A binder for phosphoribosylglycinamide formyltransferase from Actinomycetota faces a site made mostly of loops, where exposed aromatic rings lie among charged side chains and glycines. The chemical problem is to cover the nonpolar surfaces without leaving the neighboring polar groups buried and unpaired.

Target sequence: MRIGVLASGSGTLLEAILADGIPVEVVITDRPCRAVEVAESAGVEAVVVARDSFGADFDRDGYTDRVVAELRARDVELVVMAGFGTVMPKAAAEFPGRLLNTHPALLPSFKGWHAVREALAARVKVTGCTVHIATEVMDEGPILSQEAVVVEPDDTEDSLHERIKEVERRIYPATIRRFIEGTLP

Starting binder: MSKLEKLLNKEFNKFIEEKDGSPSDEELKEFFKEQREKVAETYDLKEVQKILDKIFEINYYFFYYQKH

In silico complex, binder last:
Amino acid sequence: MRIGVLASGSGTLLEAILADGIPVEVVITDRPCRAVEVAESAGVEAVVVARDSFGADFDRDGYTDRVVAELRARDVELVVMAGFGTVMPKAAAEFPGRLLNTHPALLPSFKGWHAVREALAARVKVTGCTVHIATEVMDEGPILSQEAVVVEPDDTEDSLHERIKEVERRIYPATIRRFIEGTLP
Amino acid sequence: MSKLEKLLNKEFNKFIEEKDGSPSDEELKEFFKEQREKVAETYDLKEVQKILDKIFEINYYFFYYQKH
């Protein structure tokens, strides 16, 4: 299965995916960033698809078409979102059942981009990391794996998010592997 | 979109392009300060701040993953 990975920054999740031995065909980023260096150091092609707007006039569908075109040009069959900074709901329709994502909460709880902050504000005792198949609806779709993370009394948003990311770096590569092997329950 | 929002979006896009998509936290703070000062004579600062907050919020993941 030919895999494309989408990243946007430090590339630490991409590093974990590559270290697990998952074959990656291409890494696409929305800006020049460390993830490009991570990909190139591993002998994987990196492609920067830069945005031309950050305001309400951003042509999100046109941008998504550009990213999809780069993936299709390389015969990518599975798309793995590994910290991508540009929201692309329509991408799920282009790769139905074949766009993987993570979320720093126990979906369906705490959807949205402030999930860790909202979990702390709600004073939950347990949150976690979810790996799922993305659909056009944000933070929905089939759940492939989850792992709970205990919230500590003195957690900040940053300390809790970092502990969730430790889980993410372990369960996301494992889930991707099981997905491509057809061994998910 | 208001005239003020179009102006601020245009300046923000130019700023991001100049920084190759990855402005530092200090550069972001300075950019927002400069925009508020530039338009303060003409526009209500509460409306300016509302628009600048919106720009940051709709790009939350873009800035979050720059640092992570």
């Amino acid at each position: 299965m030919r895999i494309g990975v989408l990243a946007s920054g430090s590339g630490t999740l991409l590093e974990a995916i590559l270290a697990d031995g998952i074959p990656v065909e291409v890494v696409i980023t929305d800006r020049p960033c460390r993830a490009v260096e991570v990909a190139e150091s591993a002998g994987v092609e990196a492609v920067v698809v830069a945005r031309d707007s950050f305001g309400a006039d951003f042509d999100r569908d046109g941008y998504t078409d550009r990213v999809v075109a780069e993936l299709r040009a390389r015969d990518v069959e599975l798309v793995v979102m590994a910290g991508f900074g540009t929201v692309m709901p329509k991408a799920a329709a282009e790769f139905p059942g074949r766009l993987l994502n993570t979320h720093p909460a126990l979906l369906p709880s705490f959807k949205g981009w402030h999930a860790v902050r909202e979990a702390l504000a709600a004073r939950v005792k347990v949150t976690g990391c979810t790996v799922h198949i993305a659909t056009e609806v944000m933070d929905e779709g089939p759940i492939l794996s989850q792992e709970a993370v205990v919230v500590e009394p003195d957690d900040t948003e940053d300390s809790l998010h970092e502990r969730i990311k430790e889980v993410e770096r372990r369960i996301y590569p494992a889930t991707i592997r099981r997905f491509i092997e057809g061994t998910l329950p | 979109m208001s005239k003020l929002e179009k102006l601020l979006n245009k300046e923000f896009n130019k700023f991001i392009e100049e920084k190759d998509g990855s402005p530092s936290d200090e550069e972001l703070k300075e950019f927002f300060k400069e925009q508020r000062e530039k338009v303060a004579e003409t526009y209500d600062l509460k409306e300016v701040q509302k628009i600048l907050d919106k720009i940051f919020e709709i790009n939350y993941y873009f800035f979050y993953y720059q640092k992570h």

Nothing here was made or tested in a laboratory, so every structure and every effect on binding is a prediction.

The starting minibinder, 68 residues long, met the target mainly through its first and third helices. Helix 1 lay against target Phe54, while an aromatic-rich stretch of helix 3 reached target Arg31, Gly85, Trp113 and His161. Each candidate carried one mutation and was compared with the best design so far.

## Candidate 1: Tyr61 to Phe

Changing binder Tyr61 to Phe, in helix 3, was predicted to be harmful. The tyrosine had packed against target Gly85 and Trp113, whereas the mutant could not be placed with confidence. Only a hydroxyl was removed, and since it had no identified hydrogen bond to the target, the contacts left the loss unexplained.

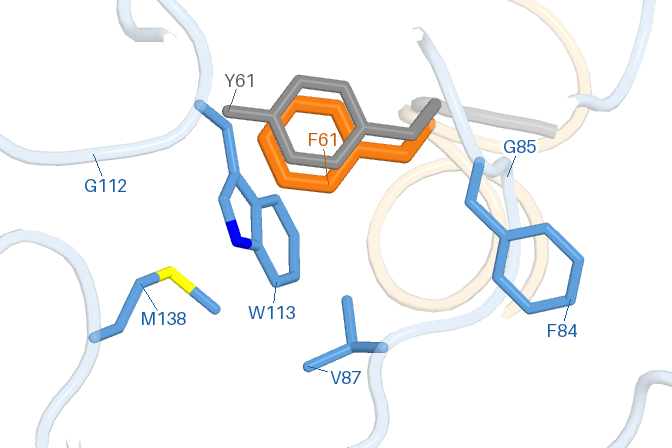
Tyr61 to Phe near target Gly85 and Trp113, with the old side chain in gray, the new one in orange and target residues in blue. Each close-up shows one of several predicted models, with close polar atoms joined by dashes; the text goes by what most predictions agree on, which may be fewer bonds.

## Candidate 2: Phe62 to Ile

Mutating the binder's next residue, Phe62 to Ile, was expected to hurt badly. The phenylalanine had rested against target Asp30, Arg31, Phe54 and Gly85, with its backbone hydrogen-bonded to Arg31 and Gly85. No reliable binding geometry remained. A short, branched side chain probably could not replace the ring's broad face.

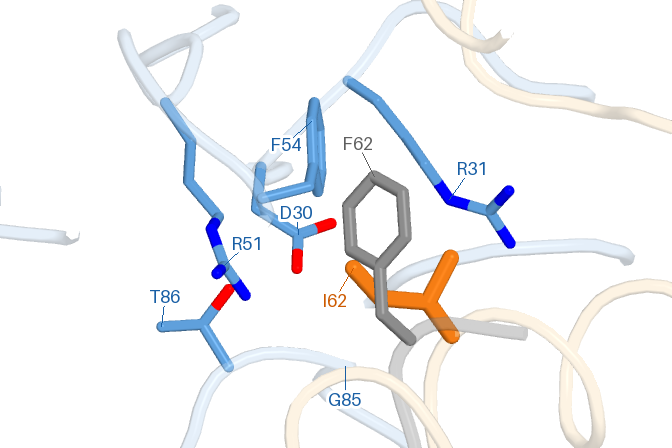
Phe62 to Ile among target Asp30, Arg31, Phe54 and Gly85.

## Candidate 3: Phe63 to Ala

Trimming binder Phe63 to Ala was predicted to be very harmful. This helix 3 ring had only grazed target Arg31, yet without it the arrangement of the complex became uncertain. So slight a contact could hardly explain the result; the ring may have supported the binder's own fold.

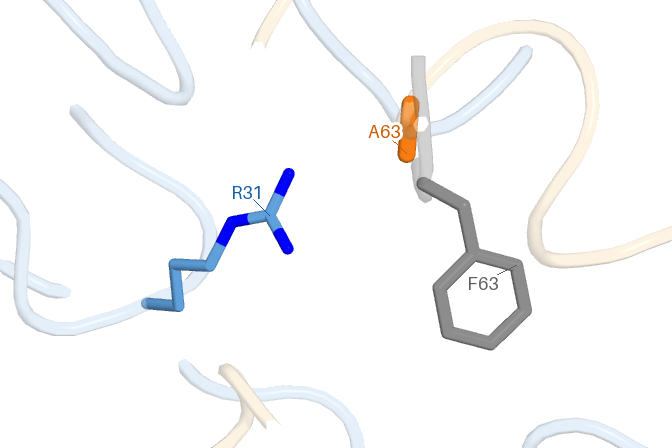
Phe63 to Ala beside target Arg31, with the variant superimposed on the earlier design's pose.

## Candidate 4: Phe63 to Tyr

Binder Phe63 to Tyr was also expected to hurt severely. Tyrosine kept the ring that had brushed target Arg31, but gave no dependable complex. Together with the alanine result, this suggested a snug, nonpolar setting within the binder that tolerated neither a cavity nor a hydroxyl.

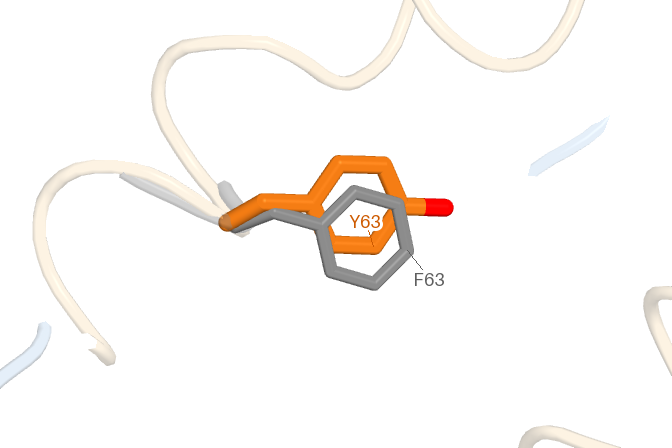
Phe63 to Tyr, with no target residue near enough to be drawn.

## Candidate 5: Glu57 to Tyr

A large loss was predicted for binder Glu57 to Tyr, in helix 3. The glutamate had hydrogen-bonded to target Trp113 and His114 and lain against both, while the mutant's position on the target was unresolved. A carboxylate suits the NH groups of such rings, and a bulky, neutral phenol was presumably a poor substitute.

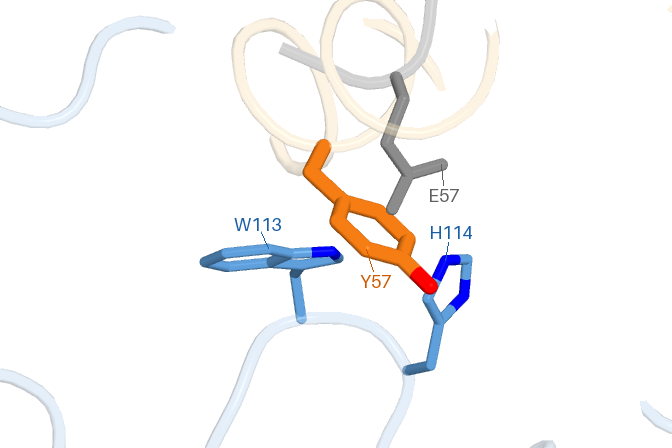
Glu57 to Tyr next to target Trp113 and His114.

## Candidate 6: Phe62 to Gln

Binder Phe62 to Gln was predicted to be harmful, though less so than isoleucine. The ring's contacts with target Asp30, Arg31, Phe54 and Gly85 again gave way to an uncertain complex. Neither a polar nor an aliphatic replacement sufficed, which pointed to a need for a flat aromatic surface.

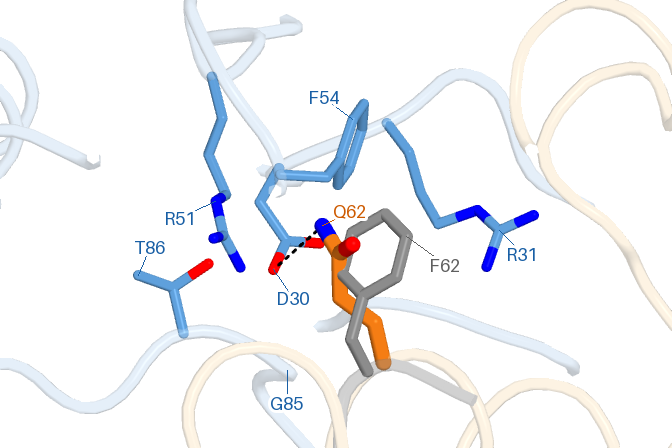
Phe62 to Gln among target Asp30, Arg31, Phe54 and Gly85.

## Candidate 7: Asn9 to Thr

In helix 1, binder Asn9 to Thr was expected to help, and this candidate became the best design so far. Asparagine had skimmed target Gly55 and Ala56; threonine skimmed Ser53, Gly55 and Asp57. Elsewhere, binder Phe62 gained contact with target Arg51, while binder Gly21 and Gln66 lost their hydrogen bonds to target Arg31, and Gln66 its packing there too. This mixed exchange offered no clear reason for the gain.

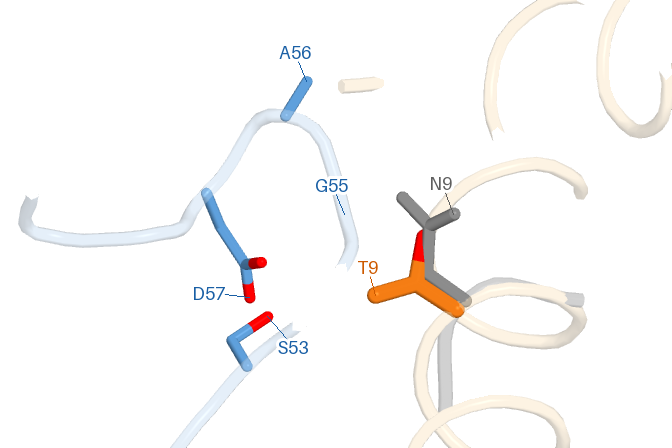
Asn9 to Thr beside target Ser53, Gly55, Ala56 and Asp57.

## Candidate 8: Phe12 to Tyr

On the Thr9 background, binder Phe12 to Tyr was predicted to be strongly harmful. The helix 1 phenylalanine had leaned on target Phe54, and with tyrosine no trustworthy pose emerged. The added hydroxyl may have been crowded, or buried without a partner.

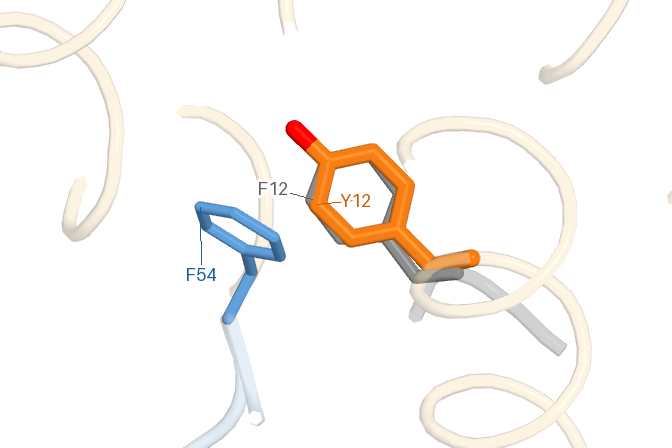
Phe12 to Tyr against target Phe54.

## Candidate 9: Phe12 to Leu

Binder Phe12 to Leu was predicted to be harmless, but offered no advantage and was not kept. Leucine preserved the packing on target Phe54, and binder Thr9 settled against target Gly55. The position apparently needed a nonpolar side chain that fitted, whether aromatic or not.

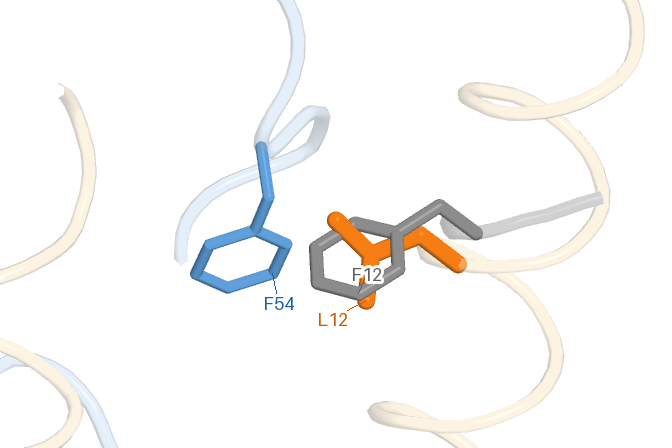
Phe12 to Leu against target Phe54.

## Candidate 10: Gly21 to Phe

Binder Gly21 to Phe, in the loop after helix 1, was predicted to be helpful and joined Thr9 in the best design so far. Glycine had scarcely reached target Arg31, whereas the new ring lay against Arg31, Pro32, Ala50 and Phe54. Binder His68 also gained contact with target His161. The benefit probably came from covering a largely nonpolar patch that glycine, lacking a side chain, had left open.

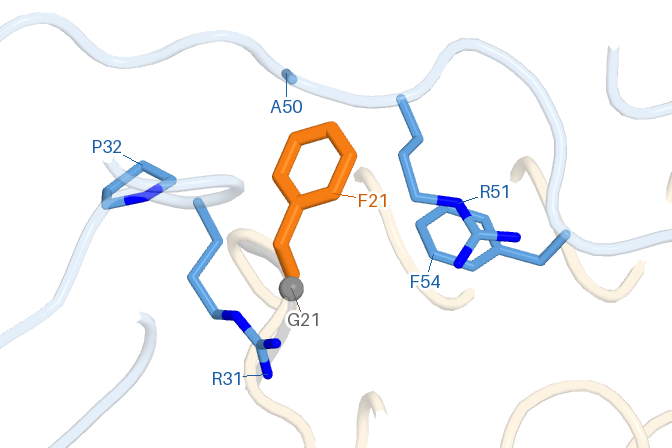
Gly21 to Phe among target Arg31, Pro32, Ala50 and Phe54.

## Candidate 11: Ile58 to Val

Shortening binder Ile58 to Val, in helix 3, was expected to hurt. Isoleucine had packed against target Gly55, but valine made only glancing contact with target Phe54, Arg60 and Trp113. A new hydrogen bond from binder Tyr61 to the backbone of target Gly112 did not compensate. Isoleucine's extra carbon seemed necessary to reach the glycine.

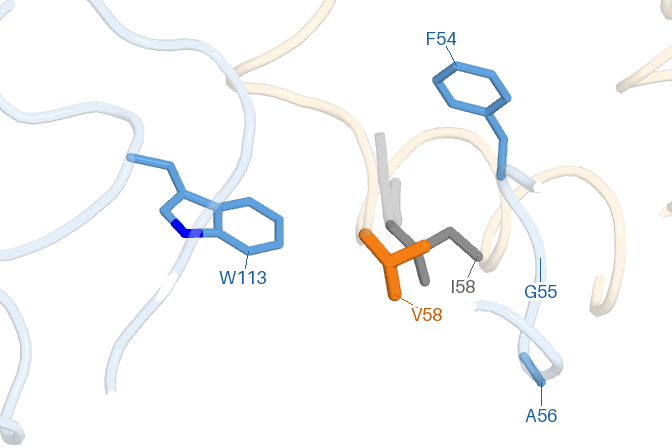
Ile58 to Val near target Phe54, Gly55 and Trp113.

## Candidate 12: Ile55 to Phe

Enlarging binder Ile55 to Phe, also in helix 3, was expected to help, and the mutation was carried forward with Thr9 and Phe21. Isoleucine had only brushed target Phe54, while the ring packed onto Gly55, whose exposed backbone plausibly suited a flat partner.

The backbone of binder Phe21 and binder Gln66 also gained hydrogen bonds to target Arg31. In exchange, binder Phe62, Tyr65 and His68 lost packing on target Arg51, Gly85 and His161, respectively, so the benefit may have reflected a wider resettling.

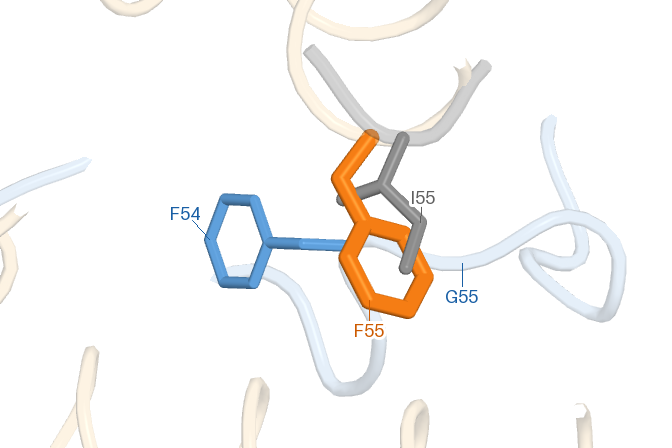
Ile55 to Phe beside target Phe54 and Gly55.

## Candidate 13: Asn59 to Met

Binder Asn59 to Met was predicted to be highly harmful. From helix 3, the asparagine had hydrogen-bonded to target Arg51 and the backbone of Phe54, while also packing against Phe54. The mutant had no convincing placement. Methionine cannot reproduce an amide's donor and acceptor, so it likely left these target groups unsatisfied.

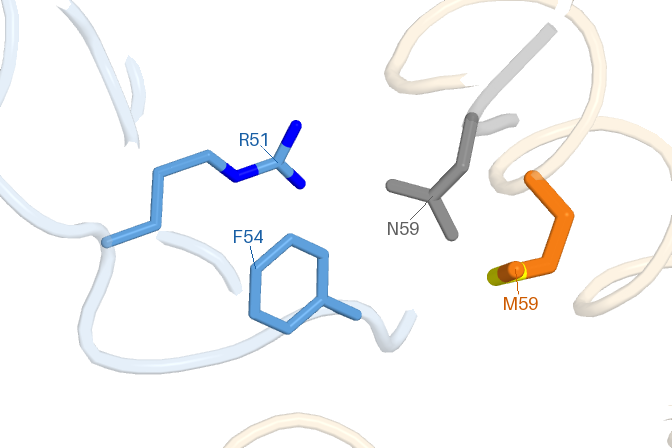
Asn59 to Met near target Arg51 and Phe54, with the variant overlaid on the earlier design's pose.

## Candidate 14: Lys54 to His

Little change was predicted for binder Lys54 to His, and lysine stayed. Both side chains merely grazed target Ala56 from helix 3, suggesting that lysine's charge contributed little to recognition.

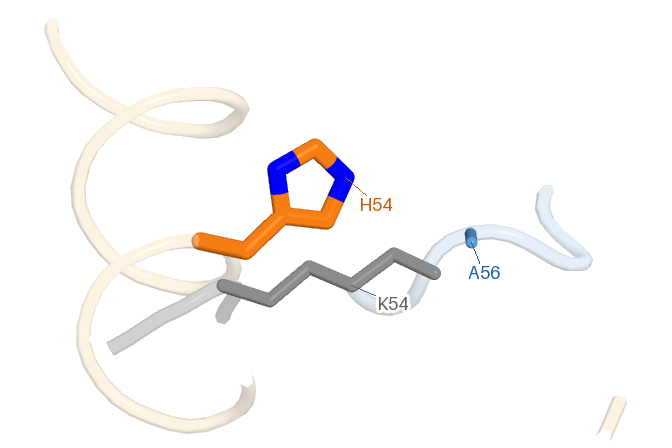
Lys54 to His near target Ala56.

## Candidate 15: Lys54 to Leu

Binder Lys54 to Leu was likewise predicted to be harmless, and was not adopted. Leucine kept the same faint contact with target Ala56. With charged, polar and nonpolar residues faring alike, the position appeared to lie at the rim of the interface.

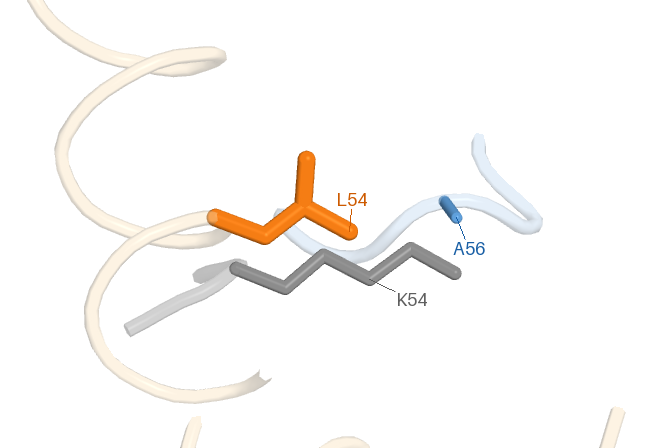
Lys54 to Leu near target Ala56.

## Candidate 16: Phe21 to Leu

Changing binder Phe21 to Leu was expected to hurt greatly. Leucine kept the backbone hydrogen bond to target Arg31 and the packing on Arg31 and Phe54, but no longer covered Pro32 or Ala50. Binder Asp20 also lost contact with target Pro32, although binder Tyr65 gained one with target Ser8. As with glycine, the side chain seemed too small to span the patch.

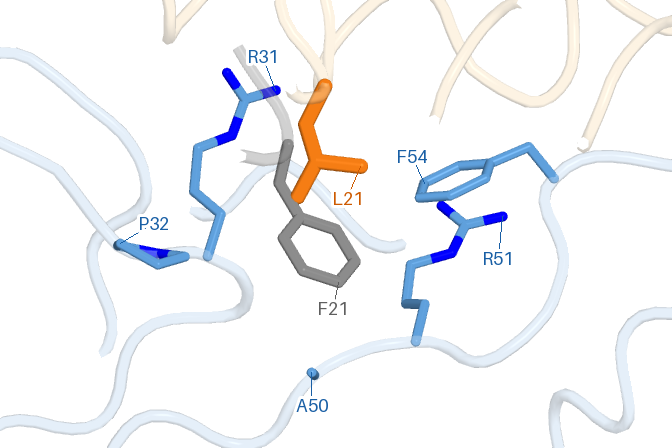
Phe21 to Leu among target Arg31, Pro32, Ala50 and Phe54.

## Candidate 17: Asp20 to Pro

In the same loop, binder Asp20 to Pro was predicted to be very harmful. Aspartate had packed against target Pro32, whereas proline only skirted Arg31 and Pro32. Binder Phe21 lost its packing on target Arg31, Ala50 and Phe54 and met Cys33 instead, while binder Tyr65 reached target Ser8. Proline's restricted backbone probably reshaped the loop and pulled the neighboring ring from its seat.

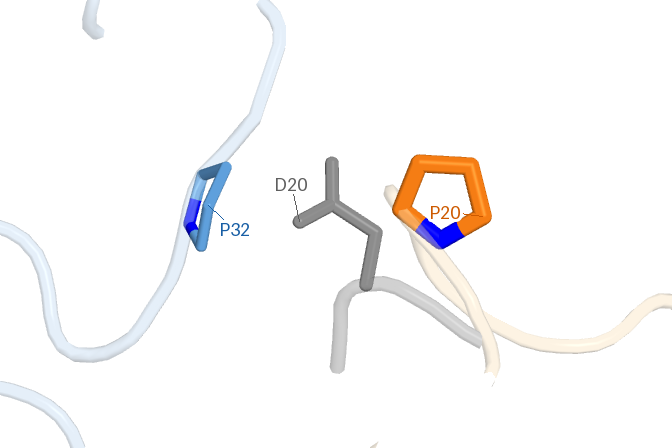
Asp20 to Pro beside target Pro32.

## What the predictions favor

The best design overall was candidate 12, combining Asn9 to Thr, Gly21 to Phe and Ile55 to Phe. It was predicted to be far better than the start, with a confidently modelled interface.

Final binder: MSKLEKLLTKEFNKFIEEKDFSPSDEELKEFFKEQREKVAETYDLKEVQKILDKFFEINYYFFYYQKH

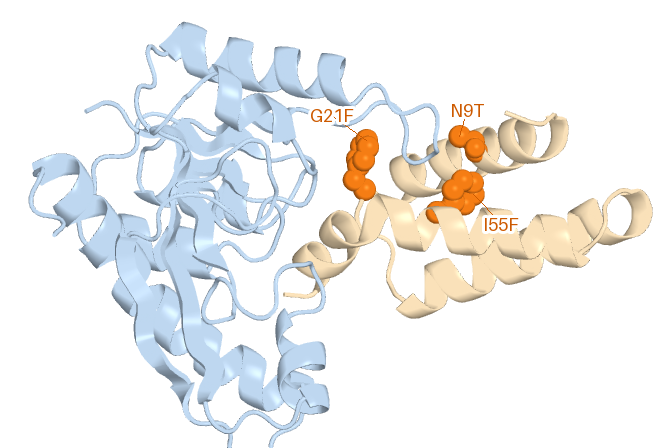
The final complex, with the target in pale blue, the binder in pale orange and the side chains that differ from the start as orange spheres.

The predictions favored a nonpolar enclosure around target Phe54, built from binder Phe12, Ile16, Phe21 and Phe62. Positions 21 and 62 did best with phenylalanine, while position 12 also accepted leucine. Target Gly55 was best covered by binder Phe55 and Ile58, and binder Asn59 supplied an amide for target Arg51 and the Phe54 backbone.

Binder Tyr61 was preferred over phenylalanine beside target Gly85 and Trp113. Binder Tyr60, Tyr64 and Tyr65 extended the interface to target His114, His161 and Phe84, but were never varied. Binder Thr9 and Phe63 were favored for reasons their contacts did not reveal, and binder position 54 was permissive.

The changes to avoid in the binder were smaller side chains at positions 21, 58, 62 and 63, added hydroxyls at 12 and 63, loss of the amide at 59, and proline at 20. Tyrosine at 57 was also disfavored, although the original glutamate's contacts did not persist in the final model. Added bulk was predicted to pay where a ring could lie against uncovered target surface while the nearby polar groups kept their partners.